# Minibinder variants against a UPAR/Ly6 domain-containing protein

The target is a UPAR/Ly6 domain-containing protein from Eutheria.

Target sequence: MSLLFLLGIASLVWTSNGEFQKRLTEPTVFCYECTRYHLGLCYDGMRTCNLGNQQSCATENIYVLTVKGRSAYYYSKLSCMTNCEDGNILTFELRRELICCKHNNYCNIPIGS

Starting binder: GPNYIRLKSLEEFEAAQQIYKAKMRGYFALEEEGGMSPREVRELVEEDEEAQYYLQLFEDYYDRVIAPQD

Backbone model:
Amino acid sequence: MSLLFLLGIASLVWTSNGEFQKRLTEPTVFCYECTRYHLGLCYDGMRTCNLGNQQSCATENIYVLTVKGRSAYYYSKLSCMTNCEDGNILTFELRRELICCKHNNYCNIPIGS
Amino acid sequence: GPNYIRLKSLEEFEAAQQIYKAKMRGYFALEEEGGMSPREVRELVEEDEEAQYYLQLFEDYYDRVIAPQD
């Protein structure tokens, strides 16, 4: 085994340990949690969740597709979501718009909606 | 049409929320337990004059008092 190989292993261990310590000491971001939300009202009672590893605060806006294909808002889901990615998912009668944020507490409330 | 009175306080707003909330829970149960499609449920909600009355009061208060400007 070469000295360079041993140095690479030590570097990997040091990096992993540093990353672990950093995550344990950083402030937790809080998000709203609500199965069905509309205009300040959570139908199931507003809750909070804490972001874990690889999570973001998520707003999922649910739209019903009309006969002419226009979207009519139905309600939103608010959550802590693993691997959250901004986007739209179209299904038979629904459009689901996903919006992710993670840098501010409670950033997942719909604005002006 | 119905005459709407603006909600003037947080207490009135919370009371309107509870009435609207109760109606919407019934409609969500039709979807979740009754197998009705989201489109059908939303159409029923649009036809419920009482639900629409409280929704209008609720939206008016939310837009004036709670929602941020942009």

All structures and binding effects here are computed rather than measured, so they may be mistaken.

## Around the target's L39–Y43 loop, and the binder's tail

Y62K, in helix 3 of the binder, is computed to be roughly neutral against the starting design, which remains the parent. The tyrosine rests against target L39 and G40, while the lysine finds no lasting partner. Nearby contacts rearrange: binder Y20 trades target Y43 for H38 and L39, and binder L55 takes over from E59 against target L39. That reshuffling may make up for the missing ring.

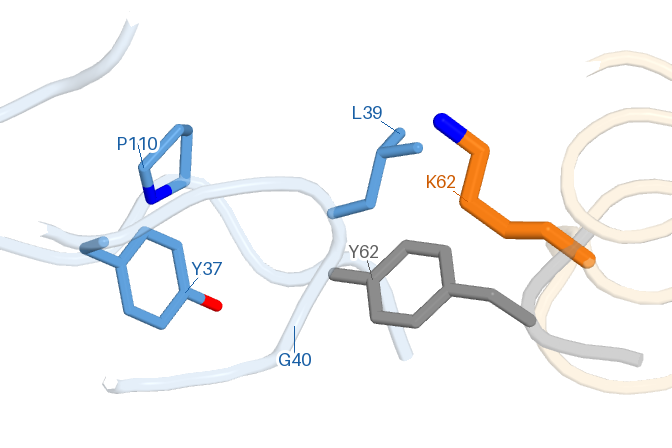
Y62K near target Y37, L39, G40 and P110, with the old side chain in gray, the new one in orange and target residues in blue. In every panel, a dashed line is a polar contact in that particular model; the text goes by what most predictions agree on, which may be fewer bonds.

In helix 1, K21F is computed to be unfavorable. The parent's lysine lies against target L41, presumably through the hydrocarbon part of its side chain. Phenylalanine might seem a natural partner for leucine, but this variant cannot be placed reliably on the target, so there are no new contacts to explain the result.

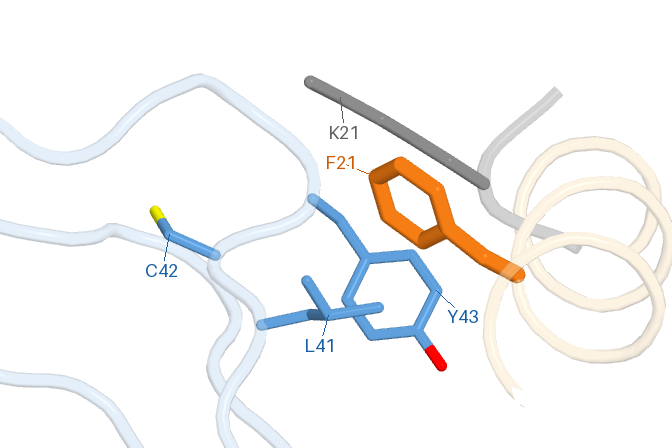
K21F beside target L41, C42 and Y43.

The prediction for P68Y, in the binder's C-terminal tail, is unfavorable. The proline has no persistent contact with the target, and with tyrosine the binding arrangement becomes uncertain. Proline's restriction of the backbone could matter here, but the contacts do not reveal a cause.

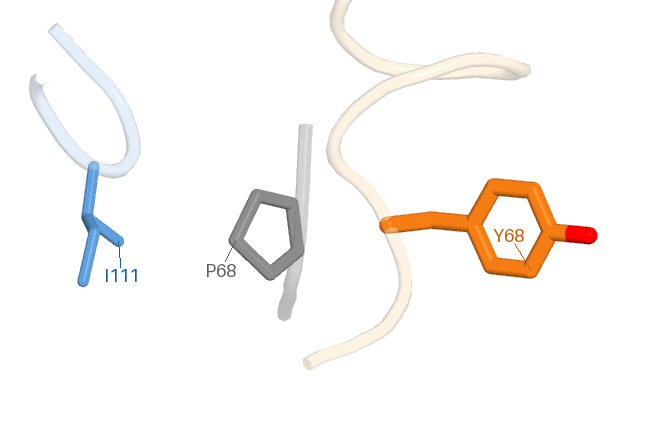
P68Y overlaid on the parent's pose, with target I111 drawn.

R25H, in helix 1, is computed to be strongly favorable, and this variant becomes the parent. Arginine and histidine both hydrogen-bond to the backbone of target Y43, and elsewhere binder E59 loses its contact with target L39. Neither observation accounts for so large a gain. One possibility is that the shorter, less flexible histidine makes the same bond while giving up less freedom of movement.

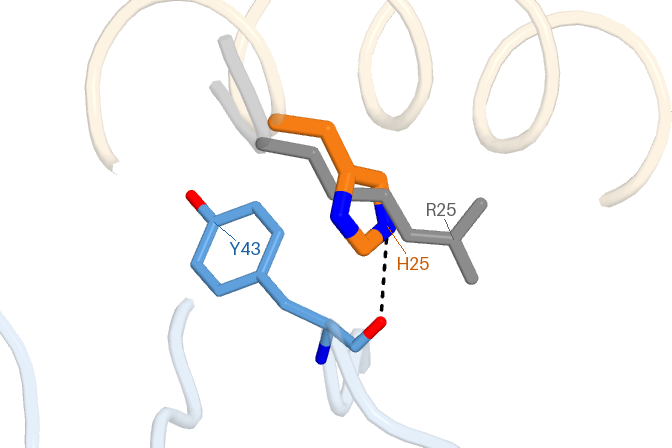
R25H next to target Y43.

## The target strands opposite helix 2

Together, E32D+R42F, in helices 1 and 2 respectively, are computed to be favorable, and both join H25 in the parent. Binder D32 keeps the salt bridge to target R36, and binder E31 now forms one too. Binder F42 covers target V64, A72 and Y74, as the arginine did, but gives up the contact and backbone hydrogen bond with target Y73.

Elsewhere, binder F58 gains contact with target L39, binder Y20 loses a hydrogen bond to target Y43, and binder P38 leaves target Y74. A phenyl ring plausibly suits this largely nonpolar strand surface, though neither replacement is tested alone and the credit cannot be divided.

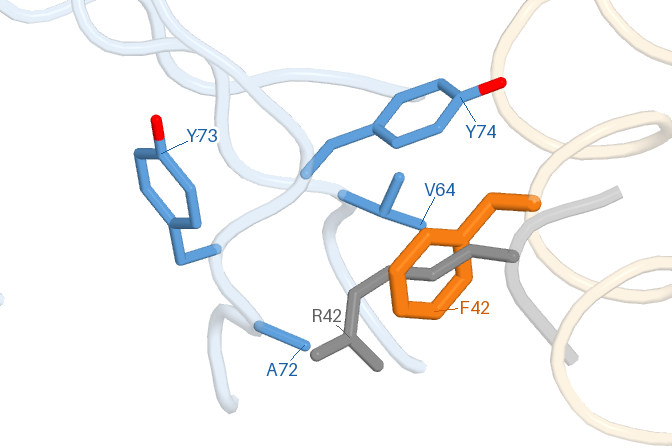
R42F with target V64, A72, Y73 and Y74.

V41Y+Y62V, in helices 2 and 3, comes out as strongly unfavorable in the calculation. In the parent, binder V41 only grazes target Y74, and binder Y62 leans on target L39. The variant yields no dependable model of the complex. Crowding from the larger residue at 41 is conceivable, especially as position 62 tolerated lysine in an earlier parent, but valine is a poorer helix former and could also contribute.

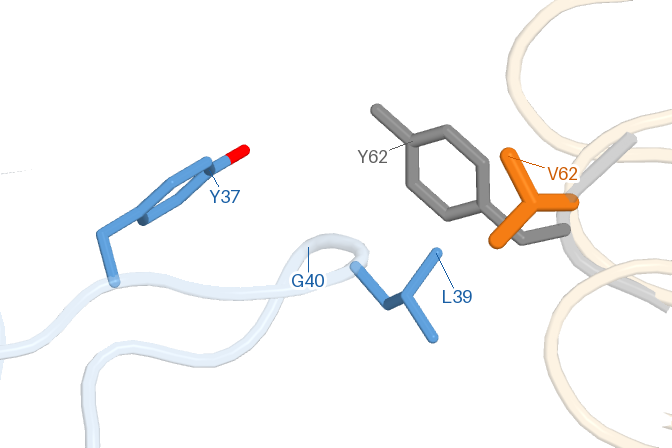
Y62V near target Y37, L39 and G40.

## Helix 1 at target R36, Y43 and Y74, and the binder's ends

F28E, in helix 1, is computed to be highly unfavorable. The parent's phenylalanine sits against target R36, Y43 and Y74, linking the loop region to the strand surface. Glutamate stays against R36 and even forms a salt bridge with it, but loses both tyrosines. The likely lesson is that an added charge pair cannot pay for the aromatic packing lost at this spot.

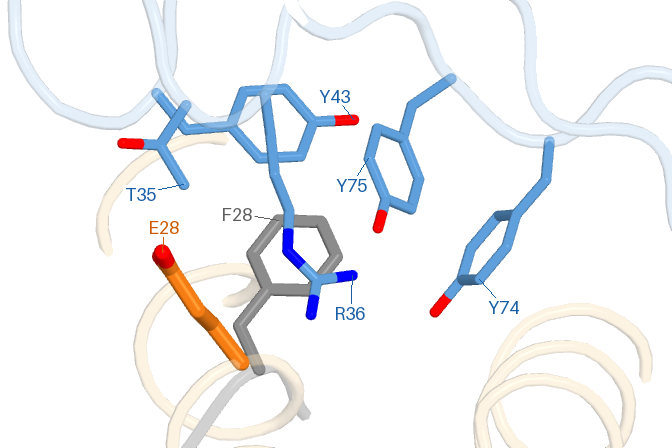
F28E among target T35, R36, Y43, Y74 and Y75.

With F28Y+Q69N, which combines a helix 1 replacement with one in the tail, the computed effect is unfavorable. Binder Y28 still meets target R36, Y43 and Y74, and position 69 has no stable partner before or after. However, binder H25 loses its hydrogen bond to the backbone of target Y43. The added hydroxyl may disturb the local fit, although this variant alone cannot separate the two replacements.

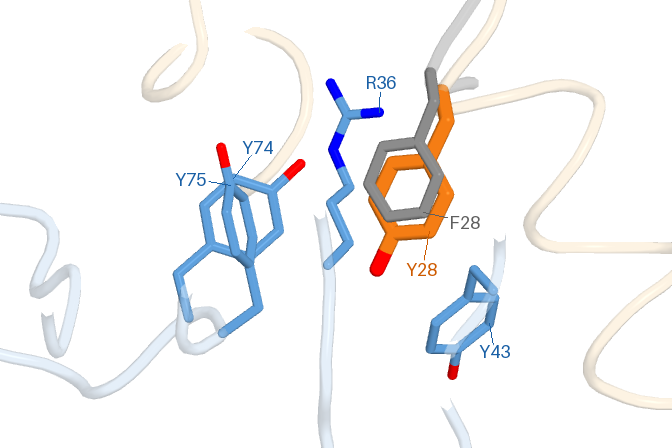
F28Y with target R36, Y43, Y74 and Y75.

One turn further along helix 1, E31I is computed to be unfavorable by a wide margin. The glutamate's salt bridge to target R36 disappears, and isoleucine makes only glancing contact with R36 and Y74. Binder F58 also leaves target L39. There are gains, as binder F28 reaches target Y75 and binder P38 and F42 form backbone hydrogen bonds with target Y74, but they apparently do not replace a well-placed carboxylate.

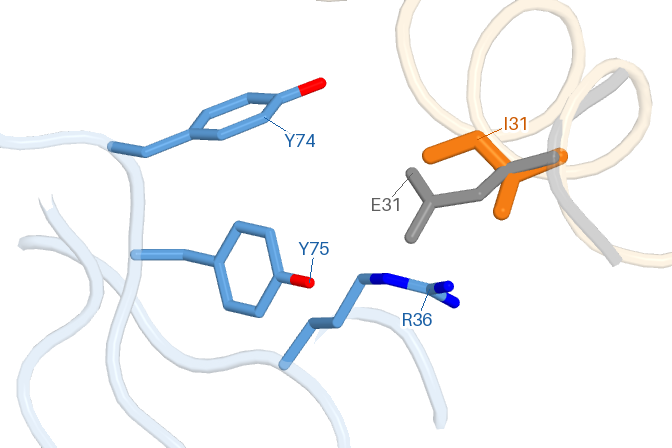
E31I beside target R36, Y74 and Y75.

For K21I+E31A, both in helix 1, the prediction is strongly unfavorable. Binder I21 keeps the lysine's contact with target L41 but not with Y43, and alanine at 31 drops the salt bridge to target R36 without forming anything lasting. Binder Y20 regains its hydrogen bond to target Y43, while binder F58 loses target L39. The result agrees with E31I in suggesting that the acid matters, though K21I may share the blame.

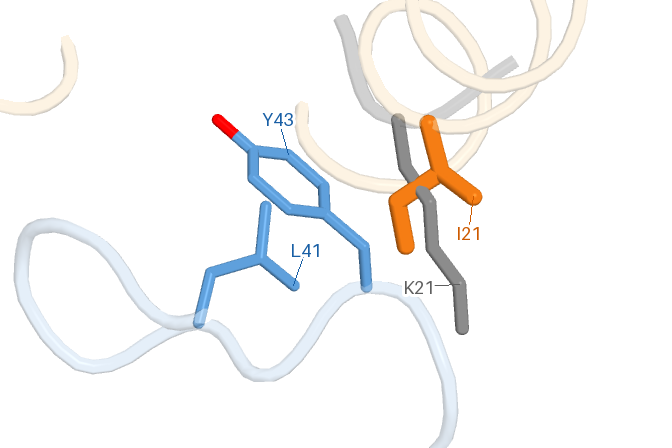
K21I next to target L41 and Y43.

D32G, toward the end of helix 1, is computed to be unfavorable. Aspartate pairs with target R36, whereas glycine has no side chain to offer, and the other contacts are unchanged. Loss of the salt bridge is the simplest reading. Glycine's flexibility might also loosen the helix.

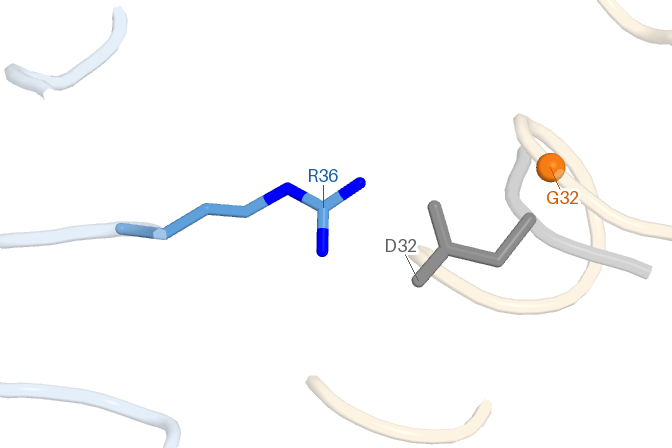
D32G with target R36.

On its own, the tail replacement Q69N is computed to be essentially neutral, and it is not carried forward. Neither amide holds a contact with the target, and binder F58 slips away from target L39 at no evident cost. This points to the tyrosine as the probable source of the penalty in F28Y+Q69N.

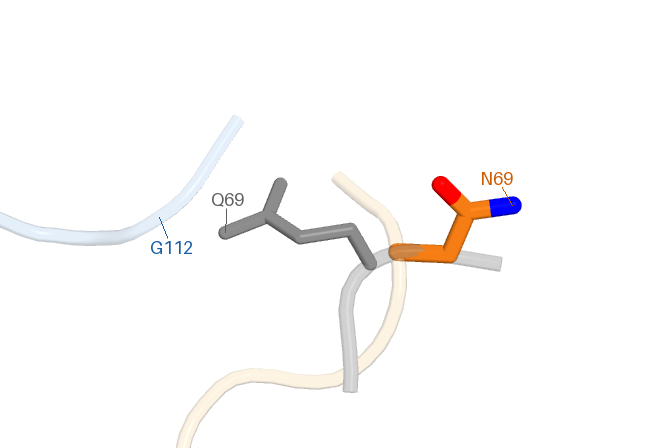
Q69N with target G112.

Back in helix 1, D32Q gives an unfavorable prediction. Glutamine merely brushes target R36, where aspartate makes a salt bridge, and a new contact between binder Y62 and target G40 does not compensate. Glutamine is comfortable in helices, so the missing negative charge explains both this result and D32G better than backbone flexibility does. The starting glutamate, similar in size to glutamine, does form the bridge.

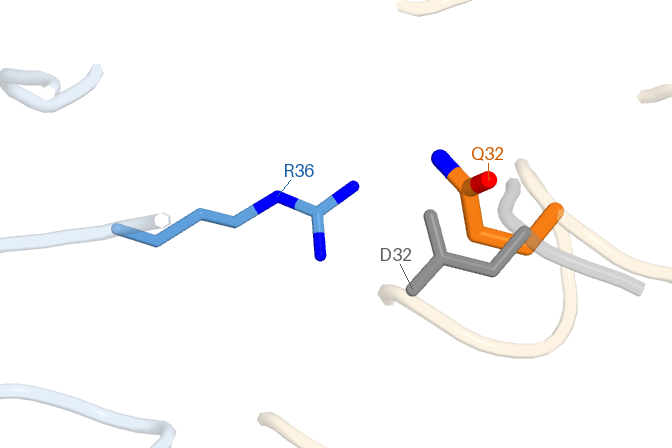
D32Q beside target R36.

F28K+D70Q, in helix 1 and at the C-terminus, is computed to be very unfavorable. Binder K28 touches target R36 but loses Y43 and Y74, and the salt bridge from binder D32 to R36 breaks. Position 70 has no settled contact in either form. The lysine is the likelier cause, since it removes the ring and puts a positive charge beside the target's arginine.

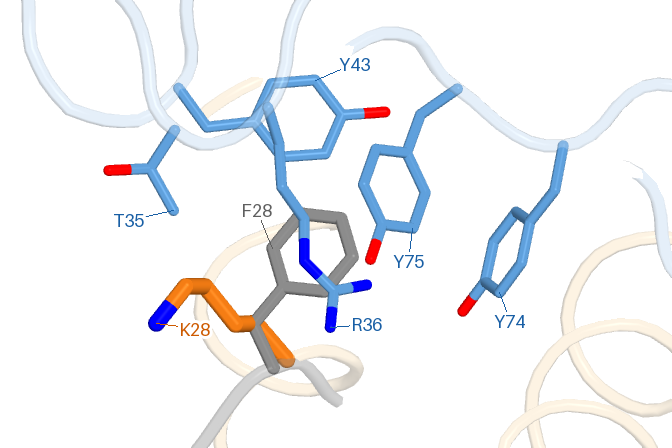
F28K, from F28K+D70Q, among target T35, R36, Y43, Y74 and Y75.

N3P+F28K pairs that lysine with a replacement near the N-terminus, and its computed effect is also strongly unfavorable. Binder position 3 has no regular partner as either asparagine or proline. Again K28 retains only target R36, and binder D32 loses its salt bridge. Seeing the same losses with different accompanying replacements strengthens the case against F28K, although it is never tested alone.

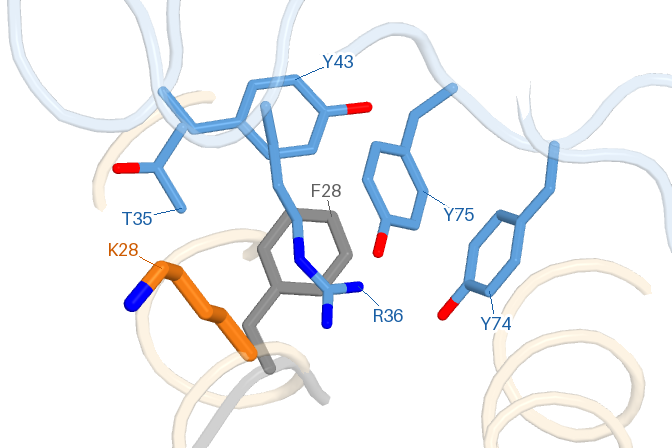
F28K, from N3P+F28K, with target T35, R36, Y43, Y74 and Y75.

## Helix 3 at target L39

F58L, in helix 3, is computed to be favorable and is kept. Phenylalanine rests on target L39, whereas leucine only skims it, and over in helix 1 binder F28 gains contact with target Y75. The smaller side chain may let the helices settle more comfortably against the target. The contacts alone do not establish this, since the Y75 contact also appears with E31I.

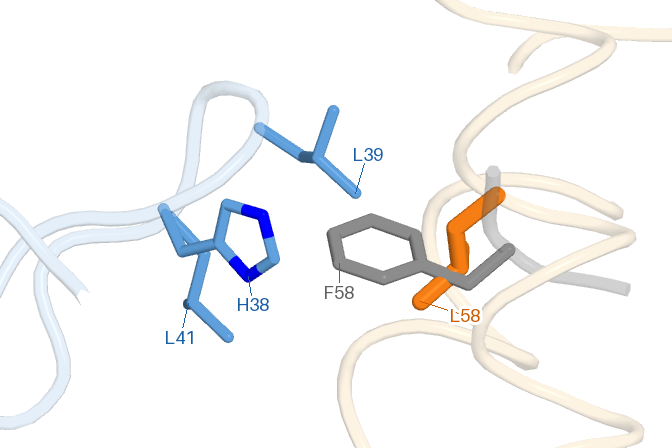
F58L near target H38, L39 and L41.

## The whole interface

The best design in the series is R25H+E32D+R42F+F58L. It is computed to be far more favorable than the starting binder, and its interface is modelled with confidence.

Final binder: GPNYIRLKSLEEFEAAQQIYKAKMHGYFALEDEGGMSPREVFELVEEDEEAQYYLQLLEDYYDRVIAPQD

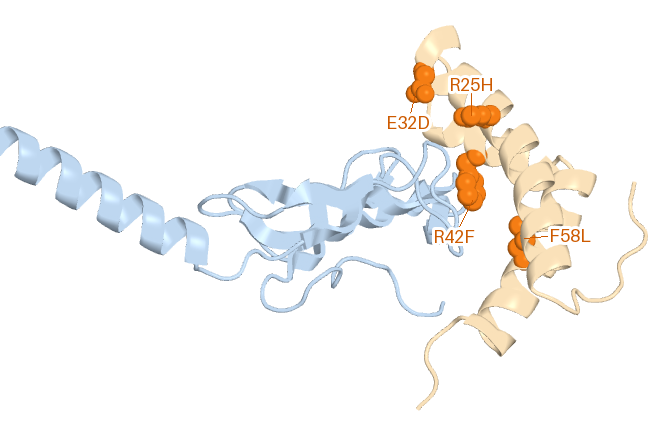
The final complex, with the target in pale blue, the binder in pale orange and side chains that differ from the start as orange spheres.

The predictions favor a binder that places phenylalanine at position 28 against target R36, Y43, Y74 and Y75, with acids close by at 31 and 32. In the final model, binder D32 forms the salt bridge to target R36, while binder E31 hydrogen-bonds to target Y74. Histidine is strongly preferred to arginine at binder position 25, although its backbone hydrogen bond is not a steady feature of the final complex. Binder K21, lying along target L41 and Y43, is best retained.

On helix 2, the favored design presents F42 to target V64, A72 and Y74, a choice supported only in combination with D32. Around it, binder S37, P38, R39 and E46 engage target E93, L94, V64 and R70 respectively, though none of those binder positions is varied. Helix 3 seems less dependent on large rings, with leucine preferred at 58 and lysine tolerated at 62 in the starting design.

The predictions argue most clearly against a charged residue at binder position 28 and against removing either acid at 31 or 32. Even tyrosine at 28 appears to cost something. K21F, P68Y and V41Y+Y62V are also best avoided, as each leaves the modelled binding arrangement in doubt.